User: The target is an SRPBCC domain-containing protein from Sporosarcina, possibly a single domain of it: MKTNSKSILIKKDLETVWNAIANDEVFSIWYAPGSKWNIPIFKAGEQATFTLMPSSYNDLKKEESMTMKFTIKEVVQNQKISYYWDSNQILFSIELSSEPDGTRVEFNQEGFAYSLANLNAYLENQELPYS

The starting binder is a nanobody, numbered sequentially along its chain: QVQLVESGGGSVQAGGSLRLSCVASGDNFFGYPKGWFRQAPGKEREGVAALHPLLDLEYYADSVKGRFTVSLDNAKNTVYLQMNSLKPEDTALYYCAAGFELFFLKLSPESMKYWGQGTQVTVSA

This is the structural model for those sequences.
């Protein structure tokens, strides 16, 4: 079951959108600006870490940060990345699919609508709406 | 889609206690931040207490710290607000809320996507 808050249509081809996901520096720009992904190798079994930092969009105190460790489950070029949170095994995924007017980017759950809006703005060379 | 139903409101004398419950149904509720807001007559809706189950964080308004406790029972999809040492100033309509961004979280009405209908708490002097 999906809502519009799980996906966005981006008027770019699959490869262009994929390259903004499969690069941890770019992924960090749009996913939660000010926070950082470290993903040295985009391959199943490899570790990914996400460090959440204080920002105008969360209530972390100035000196707080939280690092979360994930294990990459699957990487399919131009199509899908999935990873699970090591501490609780919750699965996250981002899937791409072609549509007549662009690329549909879909998370497997709600809670990423701001991230998706930022991704679209990044790829359109526009100011990020949630930074 | 998530549906939230509050219960446990009522009237109590100052110094008393109440426990509010909010039962959630619908989509995957597990990972969403969830919390309690209140609105007294003539006032703006304000955040009371919230928790982020994935980040293991809890937030409390200064006016309720030490008196109120928010908690979660995942097996029952229920969030609770234990209210102790109640004061007349705590009189308000209390709302359960959820469904904001996983990593873009503030304890503010603008961050909440799903709302219950509210349960009244009245504290008499």
């Amino acid at each position: 079951m999906k809502t519009n808050s799980k996906s966005i249509l981006i008027k770019k081809d699959l490869e262009t959108v994929w390259n903004a996901i499969a690069n941890d520096e770019v992924f960090s720009i749009w996913y939660a600006p000010g926070s950082k992904w470290n993903i040295p190798i985009f391959k199943a079994g490899e570790q990914a870490t996400f460090t959440l930092m204080p920002s105008s969009y969360n209530d972390l105190k100035k000196e707080e940060s939280m690092t979360m460790k994930f294990t990459i489950k699957e990487v399919v070029q131009n199509q899908k990345i999935s990873y699970y949170w090591d501490s609780n095994q919750i699965l996250f995924s981002i899937e791409l699919s072609s549509e007549p007017d662009g690329t549909r980017v879909e998370f497997n759950q709600e809670g990423f609508a701001y991230s998706l809006a930022n991704l679209n703005a990044y790829l359109e060379n526009q100011e990020l709406p949630y930074s | 889609q998530v549906q939230l139903v509050e219960s446990g409101g009522g009237s109590v004398q100052a110094g008393g206690s109440l426990r509010l419950s909010c039962v959630a149904s619908g989509d995957n509720f597990f990972g969403y931040p969830k919390g309690w807001f209140r609105q007294a007559p003539g006032k703006e809706r304000e955040g009371v207490a919230a928790l982020h189950p994935l980040l293991d964080l809890e937030y409390y308004a200064d006016s309720v710290k030490g008196r109120f406790t928010v908690s979660l029972d995942n097996a029952k999809n229920t969030v609770y607000l234990q209210m102790n040492s109640l004061k007349p100033e705590d009189t308000a309509l209390y709302y359960c809320a959820a469904g904001f961004e996983l990593f873009f979280l503030k304890l503010s009405p603008e961050s909440m996507k799903y709302w219950g209908q509210g349960t009244q708490v009245t504290v008499s002097a």

Structures and effects on binding are all model predictions, with no experiment behind them.

The first mutant changes L to H at position 55 in CDR2, where the leucine rests on target M66 and M68. Is it predicted to bind more strongly or more weakly than the starting design?

Advisor: More weakly, so the starting design is the current lead. The model finds no reliable way to dock the mutant. Methionines offer a greasy surface, which probably suits leucine better than a polar histidine ring.

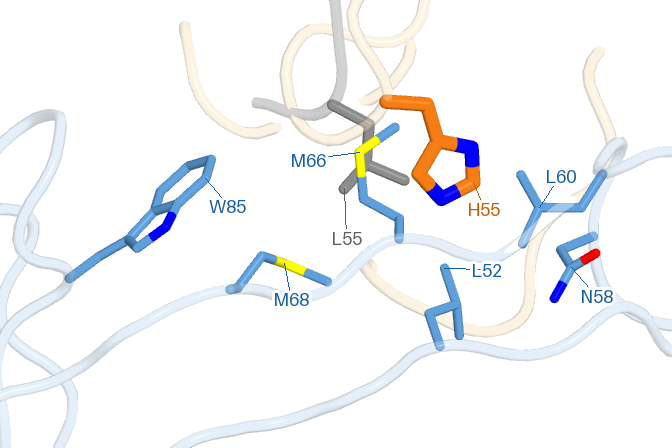
L to H at position 55 near target M66, M68 and W85, with the old side chain gray, the new one orange and target residues blue. These views use one predicted model apiece and draw its polar contacts as dashes; the text follows the consensus of the predictions, so the two can differ.

User: Next is L to F at position 102 in CDR3. The leucine touches target F112 and makes a backbone hydrogen bond with G111. Is this bad news for predicted binding?

Advisor: No, it is good news, and this becomes the current lead. F102 keeps both contacts and also reaches target W85 and F92, while binder L54 picks up target I90. The larger ring seems to fill an aromatic pocket that leucine only partly occupies.

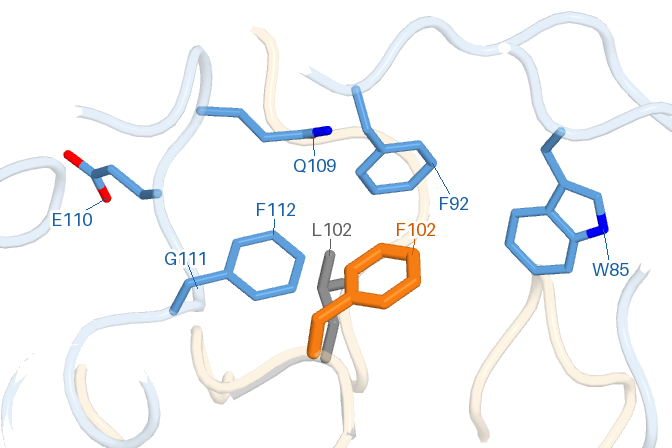
L to F at position 102 beside target W85, F92, G111 and F112.

User: I only have budget for mutants expected to improve binding. Does F to E at position 103 qualify? This CDR3 ring sits against target Y31, F50, L52, M68 and F112.

Advisor: It doesn't; predicted binding falls sharply, and no dependable pose emerges. Burying a carboxylate among these largely nonpolar residues would likely strip away its water with little compensation.

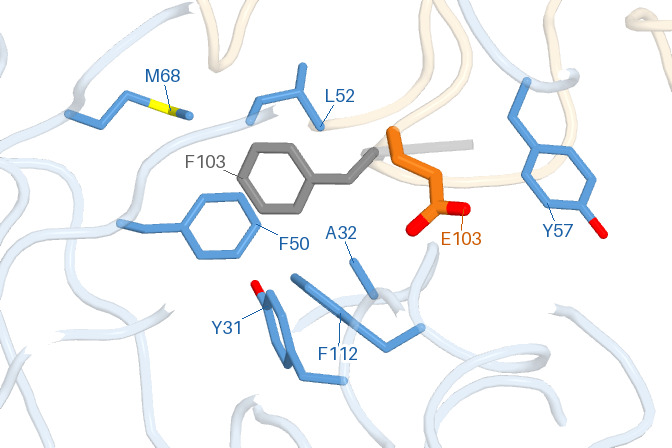
F to E at position 103 among target Y31, F50, L52, M68 and F112.

User: Comment on whether F to M at position 103, replacing that same ring, favors or disfavors binding.

Advisor: It is predicted to disfavor binding. Of the ring's partners, M103 retains only target F50. Binder L57 also loses target L60, and binder L105 loses its backbone bond to target D59. Being hydrophobic is apparently not enough here, and a flexible, unbranched chain may fit the pocket poorly.

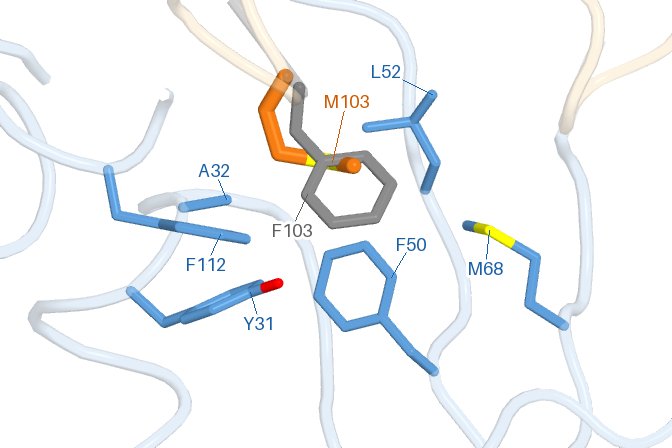
F to M at position 103 near target Y31, F50, L52 and F112.

User: Now combine F to W at position 30, L to I at position 54 and F to E at position 103. F30 in CDR1 grazes target I90, L54 in CDR2 lies on target W85 and I90, and F103 occupies its pocket. Stronger or weaker than the current lead?

Advisor: Much weaker in the prediction, with no trustworthy placement on the target. E103 does comparable damage alone, so this says little about W30 or I54.

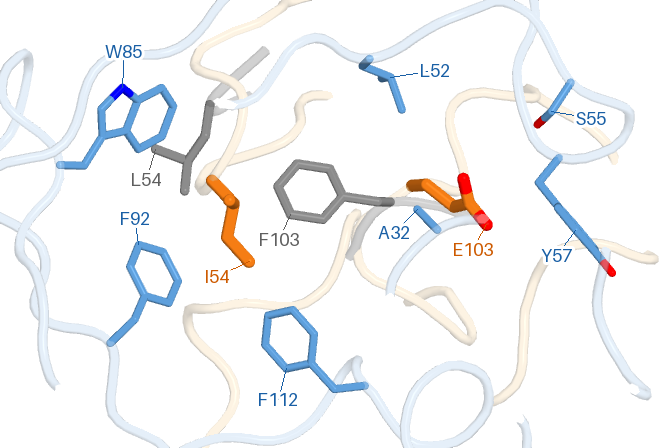
F to E at position 103 and L to I at position 54, with target L52, W85, F92 and F112.

User: Take L to I at position 57 with E to K at position 101. L57 in CDR2 touches target L60 and M66. E101 in CDR3 lies against target A113 and Y114 and hydrogen-bonds to their backbone. Is the pair bad news?

Advisor: Yes, very bad news for predicted binding, and the pose becomes uncertain. Those target residues are in a helix, where exposed backbone NH groups could welcome a carboxylate. Lysine cannot accept such bonds, making it the likelier culprit, though I57 may contribute.

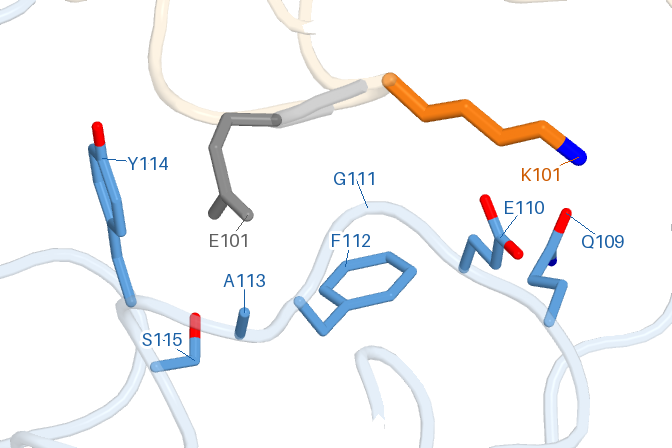
E to K at position 101, overlaid on the current lead's pose beside target F112, A113 and Y114.

User: Does L to F at position 54, E to Y at position 101 and F to I at position 104 earn a place in my budget? L54 touches target W85 and I90, E101 bonds to the target's A113 and Y114 backbone, and F104 in CDR3 meets target Y57, Y114 and Y130.

Advisor: It doesn't; computed binding goes down. F54 keeps only target I90, and I104 only target Y57. Y101 leans on target Y57 and Y114 but loses the hydrogen bonds. Other contacts come and go, including new ones to target N58 and G111. Lost bonds and reduced aromatic packing are plausible causes, but the mutations cannot be judged separately.

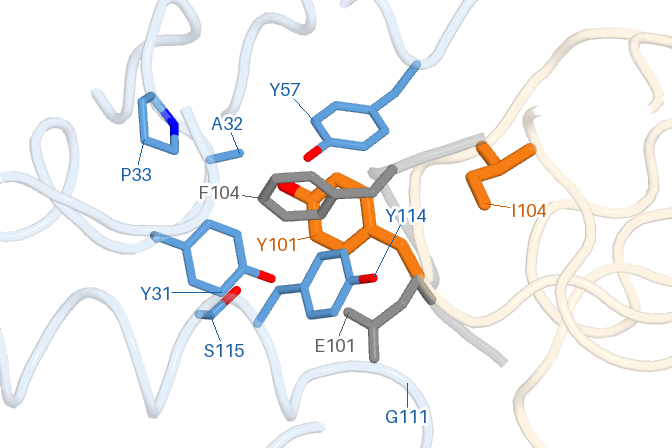
E to Y at position 101 and F to I at position 104 near target Y57, G111 and Y114.

User: Does L to F at position 105 favor or disfavor binding? This CDR3 residue makes backbone hydrogen bonds with target Y57 and D59.

Advisor: The model says it favors binding, so it joins the current lead. F105 keeps the bond to Y57, though not to D59, and packs against target L52 and N58. Binder K106 gains target Y57 and N58, while binder F102 loses target F92. The ring probably helps by adding side-chain contact along this target loop.

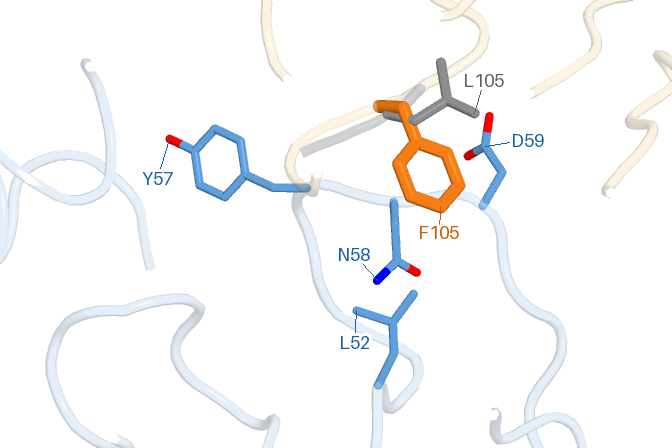
L to F at position 105 beside target L52, Y57, N58 and D59.

User: Consider L to S at position 54 with E to Y at position 101. L54 covers target W85 and I90. E101 touches target G111, F112 and Y114 and bonds to the A113 and Y114 backbone. Stronger or weaker?

Advisor: Weaker, as modelled. S54 reaches only target W85. Y101 touches target G111 and Y114 without the hydrogen bonds, and binder F100 loses target Y114. Both mutants with Y101 lose those bonds, but both also alter position 54, so either site could be responsible.

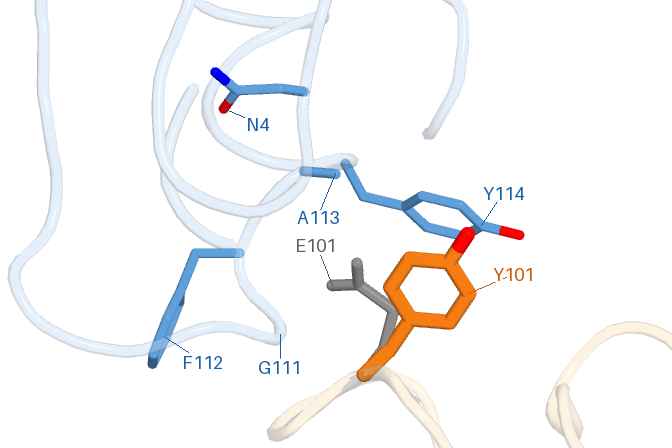
E to Y at position 101 near target G111, F112, A113 and Y114.

User: What about F to Y at position 30 with F to L at position 103? F30 now has no consistent target contact, and F103 touches target Y31, F50, L52, M68 and F112. Bad news?

Advisor: No, predicted binding improves, and both mutations enter the current lead. Y30 has no consistent contact either, and L103 keeps only target Y31, F50 and L52, so the contacts don't explain the gain. Branched leucine may fit better than methionine does, but it is not tested apart from Y30.

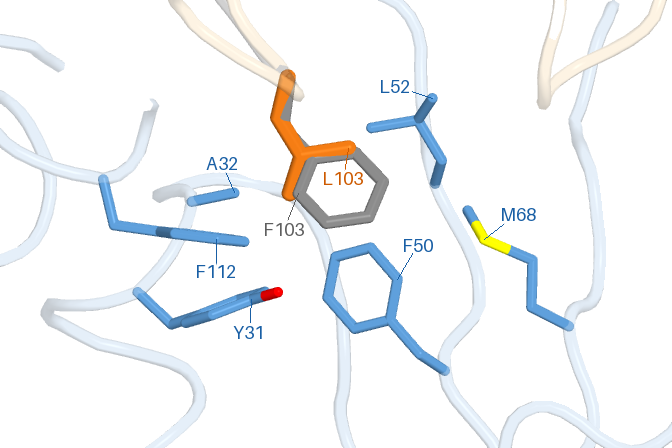
F to L at position 103 among target Y31, F50, L52 and M68.

User: Is E to K at position 101, F to L at position 102 and K to N at position 106 worth my budget? E101 bonds to the target's A113 backbone, F102 packs against target W85 and F112 and bonds to G111, and K106 in CDR3 lies along target Y57, N58 and D59.

Advisor: No; expected binding drops steeply, and the model cannot settle on a pose. The mutant undoes the helpful F102 and removes the carboxylate at 101. Either could hurt, and the effect of N106 cannot be separated out.

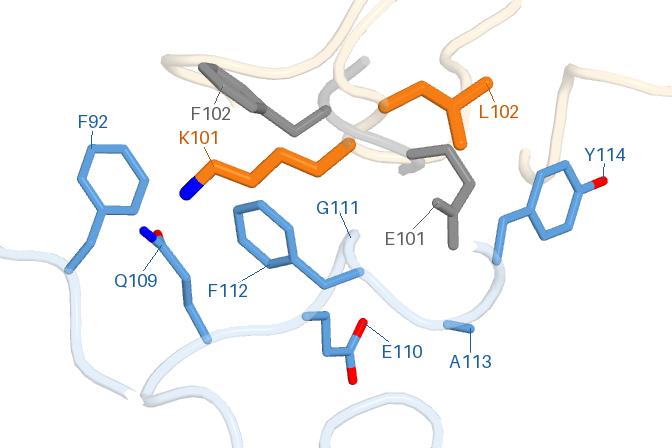
E to K at position 101 and F to L at position 102, overlaid on the current lead's pose near target F92, F112 and A113.

User: Comment on Y to R at position 30, F to L at position 100 and K to L at position 106. Y30 has no stable contact, F100 in CDR3 brushes target G111, and K106 runs along target Y57, N58 and D59.

Advisor: Together they strongly disfavor predicted binding. R30 finds no stable partner, L100 still just brushes target G111, and L106 only grazes target D59. Binder L103 also loses target L52. Position 106 is the main suspect, since a long, positive lysine should suit that polar loop and its aspartate, but it is not isolated.

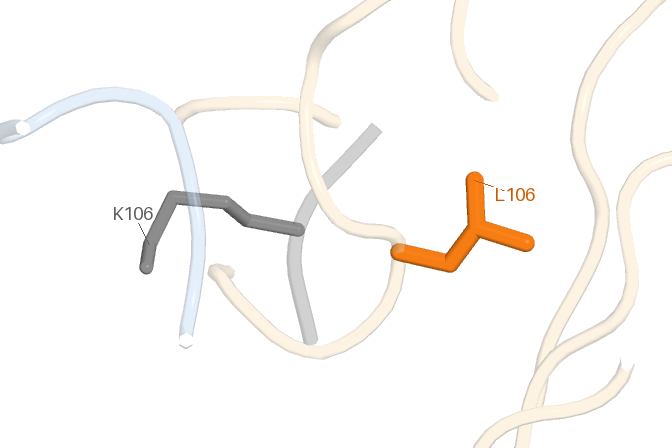
K to L at position 106, with the earlier binder overlaid on the mutant's pose and no target residue close enough to draw.

User: Now Y to R at position 32, F to K at position 100 and F to Y at position 104. Y32 in CDR1 bonds to the target's E110 backbone and touches G111, F100 skims target G111, and F104 rests on target Y57 and Y114. Stronger or weaker?

Advisor: Stronger by prediction, and all three carry forward into the current lead. R32 forms a salt bridge with target E110, K100 lightly touches target G111 and Y114, and Y104 keeps the old ring's partners. Binder F29 gains target E110 and G111, and binder Y30 gains target I90, although binder F105 loses target L52, N58 and D59. The charge pairing is an appealing explanation, but the credit belongs to the set.

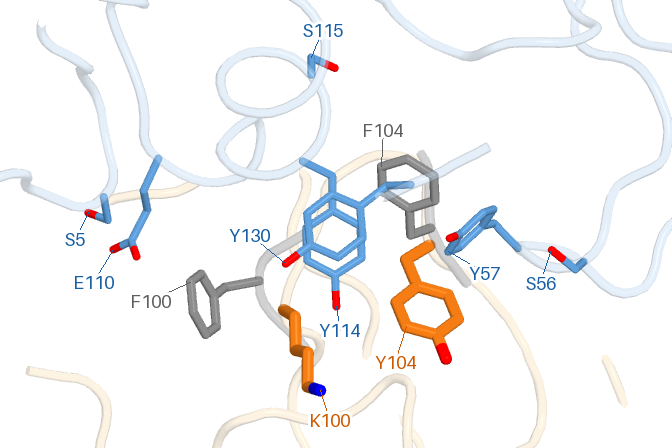
F to Y at position 104 and F to K at position 100 near target Y57, E110, Y114 and Y130.

User: Is L to D at position 103 bad news? The leucine now contacts target Y31 and F50.

Advisor: Yes, predicted binding is far worse. D103 touches and hydrogen-bonds to target Y31 but loses F50. The pose shifts, with binder F29 leaving target E110 and G111, and binder E101 leaving target F112. As with glutamate, burying a charge probably costs more than a new bond repays.

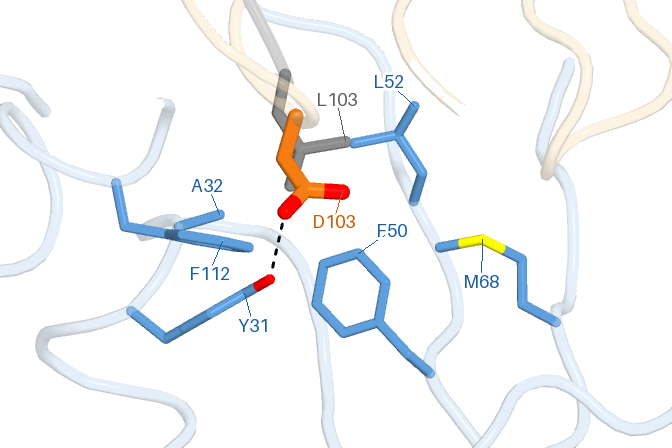
L to D at position 103 near target Y31, F50, L52 and F112.

User: Does N to T at position 28, F to K at position 29 and M to F at position 112 qualify for my budget? F29 in CDR1 packs against target E110 and G111, while N28 in CDR1 and M112 in CDR3 make no lasting contact.

Advisor: It doesn't; modelled binding falls a long way. None of the new residues holds a contact, even K29 with target E110 as a possible partner. Binder Y114 gains a hydrogen bond to target E110, but binder Y59 and K106 lose theirs to the target's D59 and N58 backbone. Losing the F29 ring may be the cause, though the other mutations could alter the loops' shape.

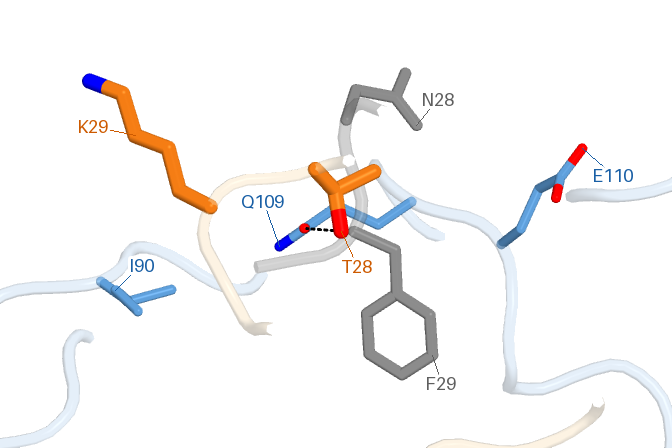
F to K at position 29 and N to T at position 28, with the earlier binder overlaid on the mutant's pose near target I90, Q109 and E110.

User: Which design is best overall, and what does this target want?

Advisor: The best carries Y30, R32, K100, F102, L103, Y104 and F105. It has a confidently modelled interface and is predicted to bind far better than the starting design: QVQLVESGGGSVQAGGSLRLSCVASGDNFYGRPKGWFRQAPGKEREGVAALHPLLDLEYYADSVKGRFTVSLDNAKNTVYLQMNSLKPEDTALYYCAAGKEFLYFKLSPESMKYWGQGTQVTVSA

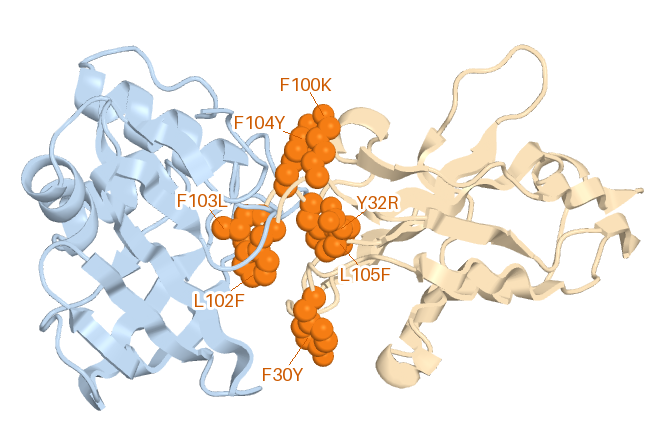
The final complex, with the target pale blue, the binder pale orange and side chains that differ from the start as orange spheres.

The predictions favor a hydrophobic core built around CDR3. Binder position 102 does best with phenylalanine against target W85, F92 and F112. Position 103 suits leucine or phenylalanine against target Y31 and F50. Phenylalanine is also favored at 105, although its side-chain contacts do not persist. In CDR2, leucine at 55 suits the target's methionines.

The evidence for the surrounding positions comes from combined mutations and is less certain. It favors leucines at 54 and 57, glutamate at 101 for the target's A113 and Y114 backbone, and an aromatic ring at 104 against target Y57 and Y114. It also favors lysine at 106, which ends up salt-bridged to target D59, and phenylalanine at 29 with arginine at 32 beside target E110.

Above all, the predictions argue against an acidic residue at 103. They also disfavor methionine there, histidine at 55, and combinations that give up binder E101, K106 or F29.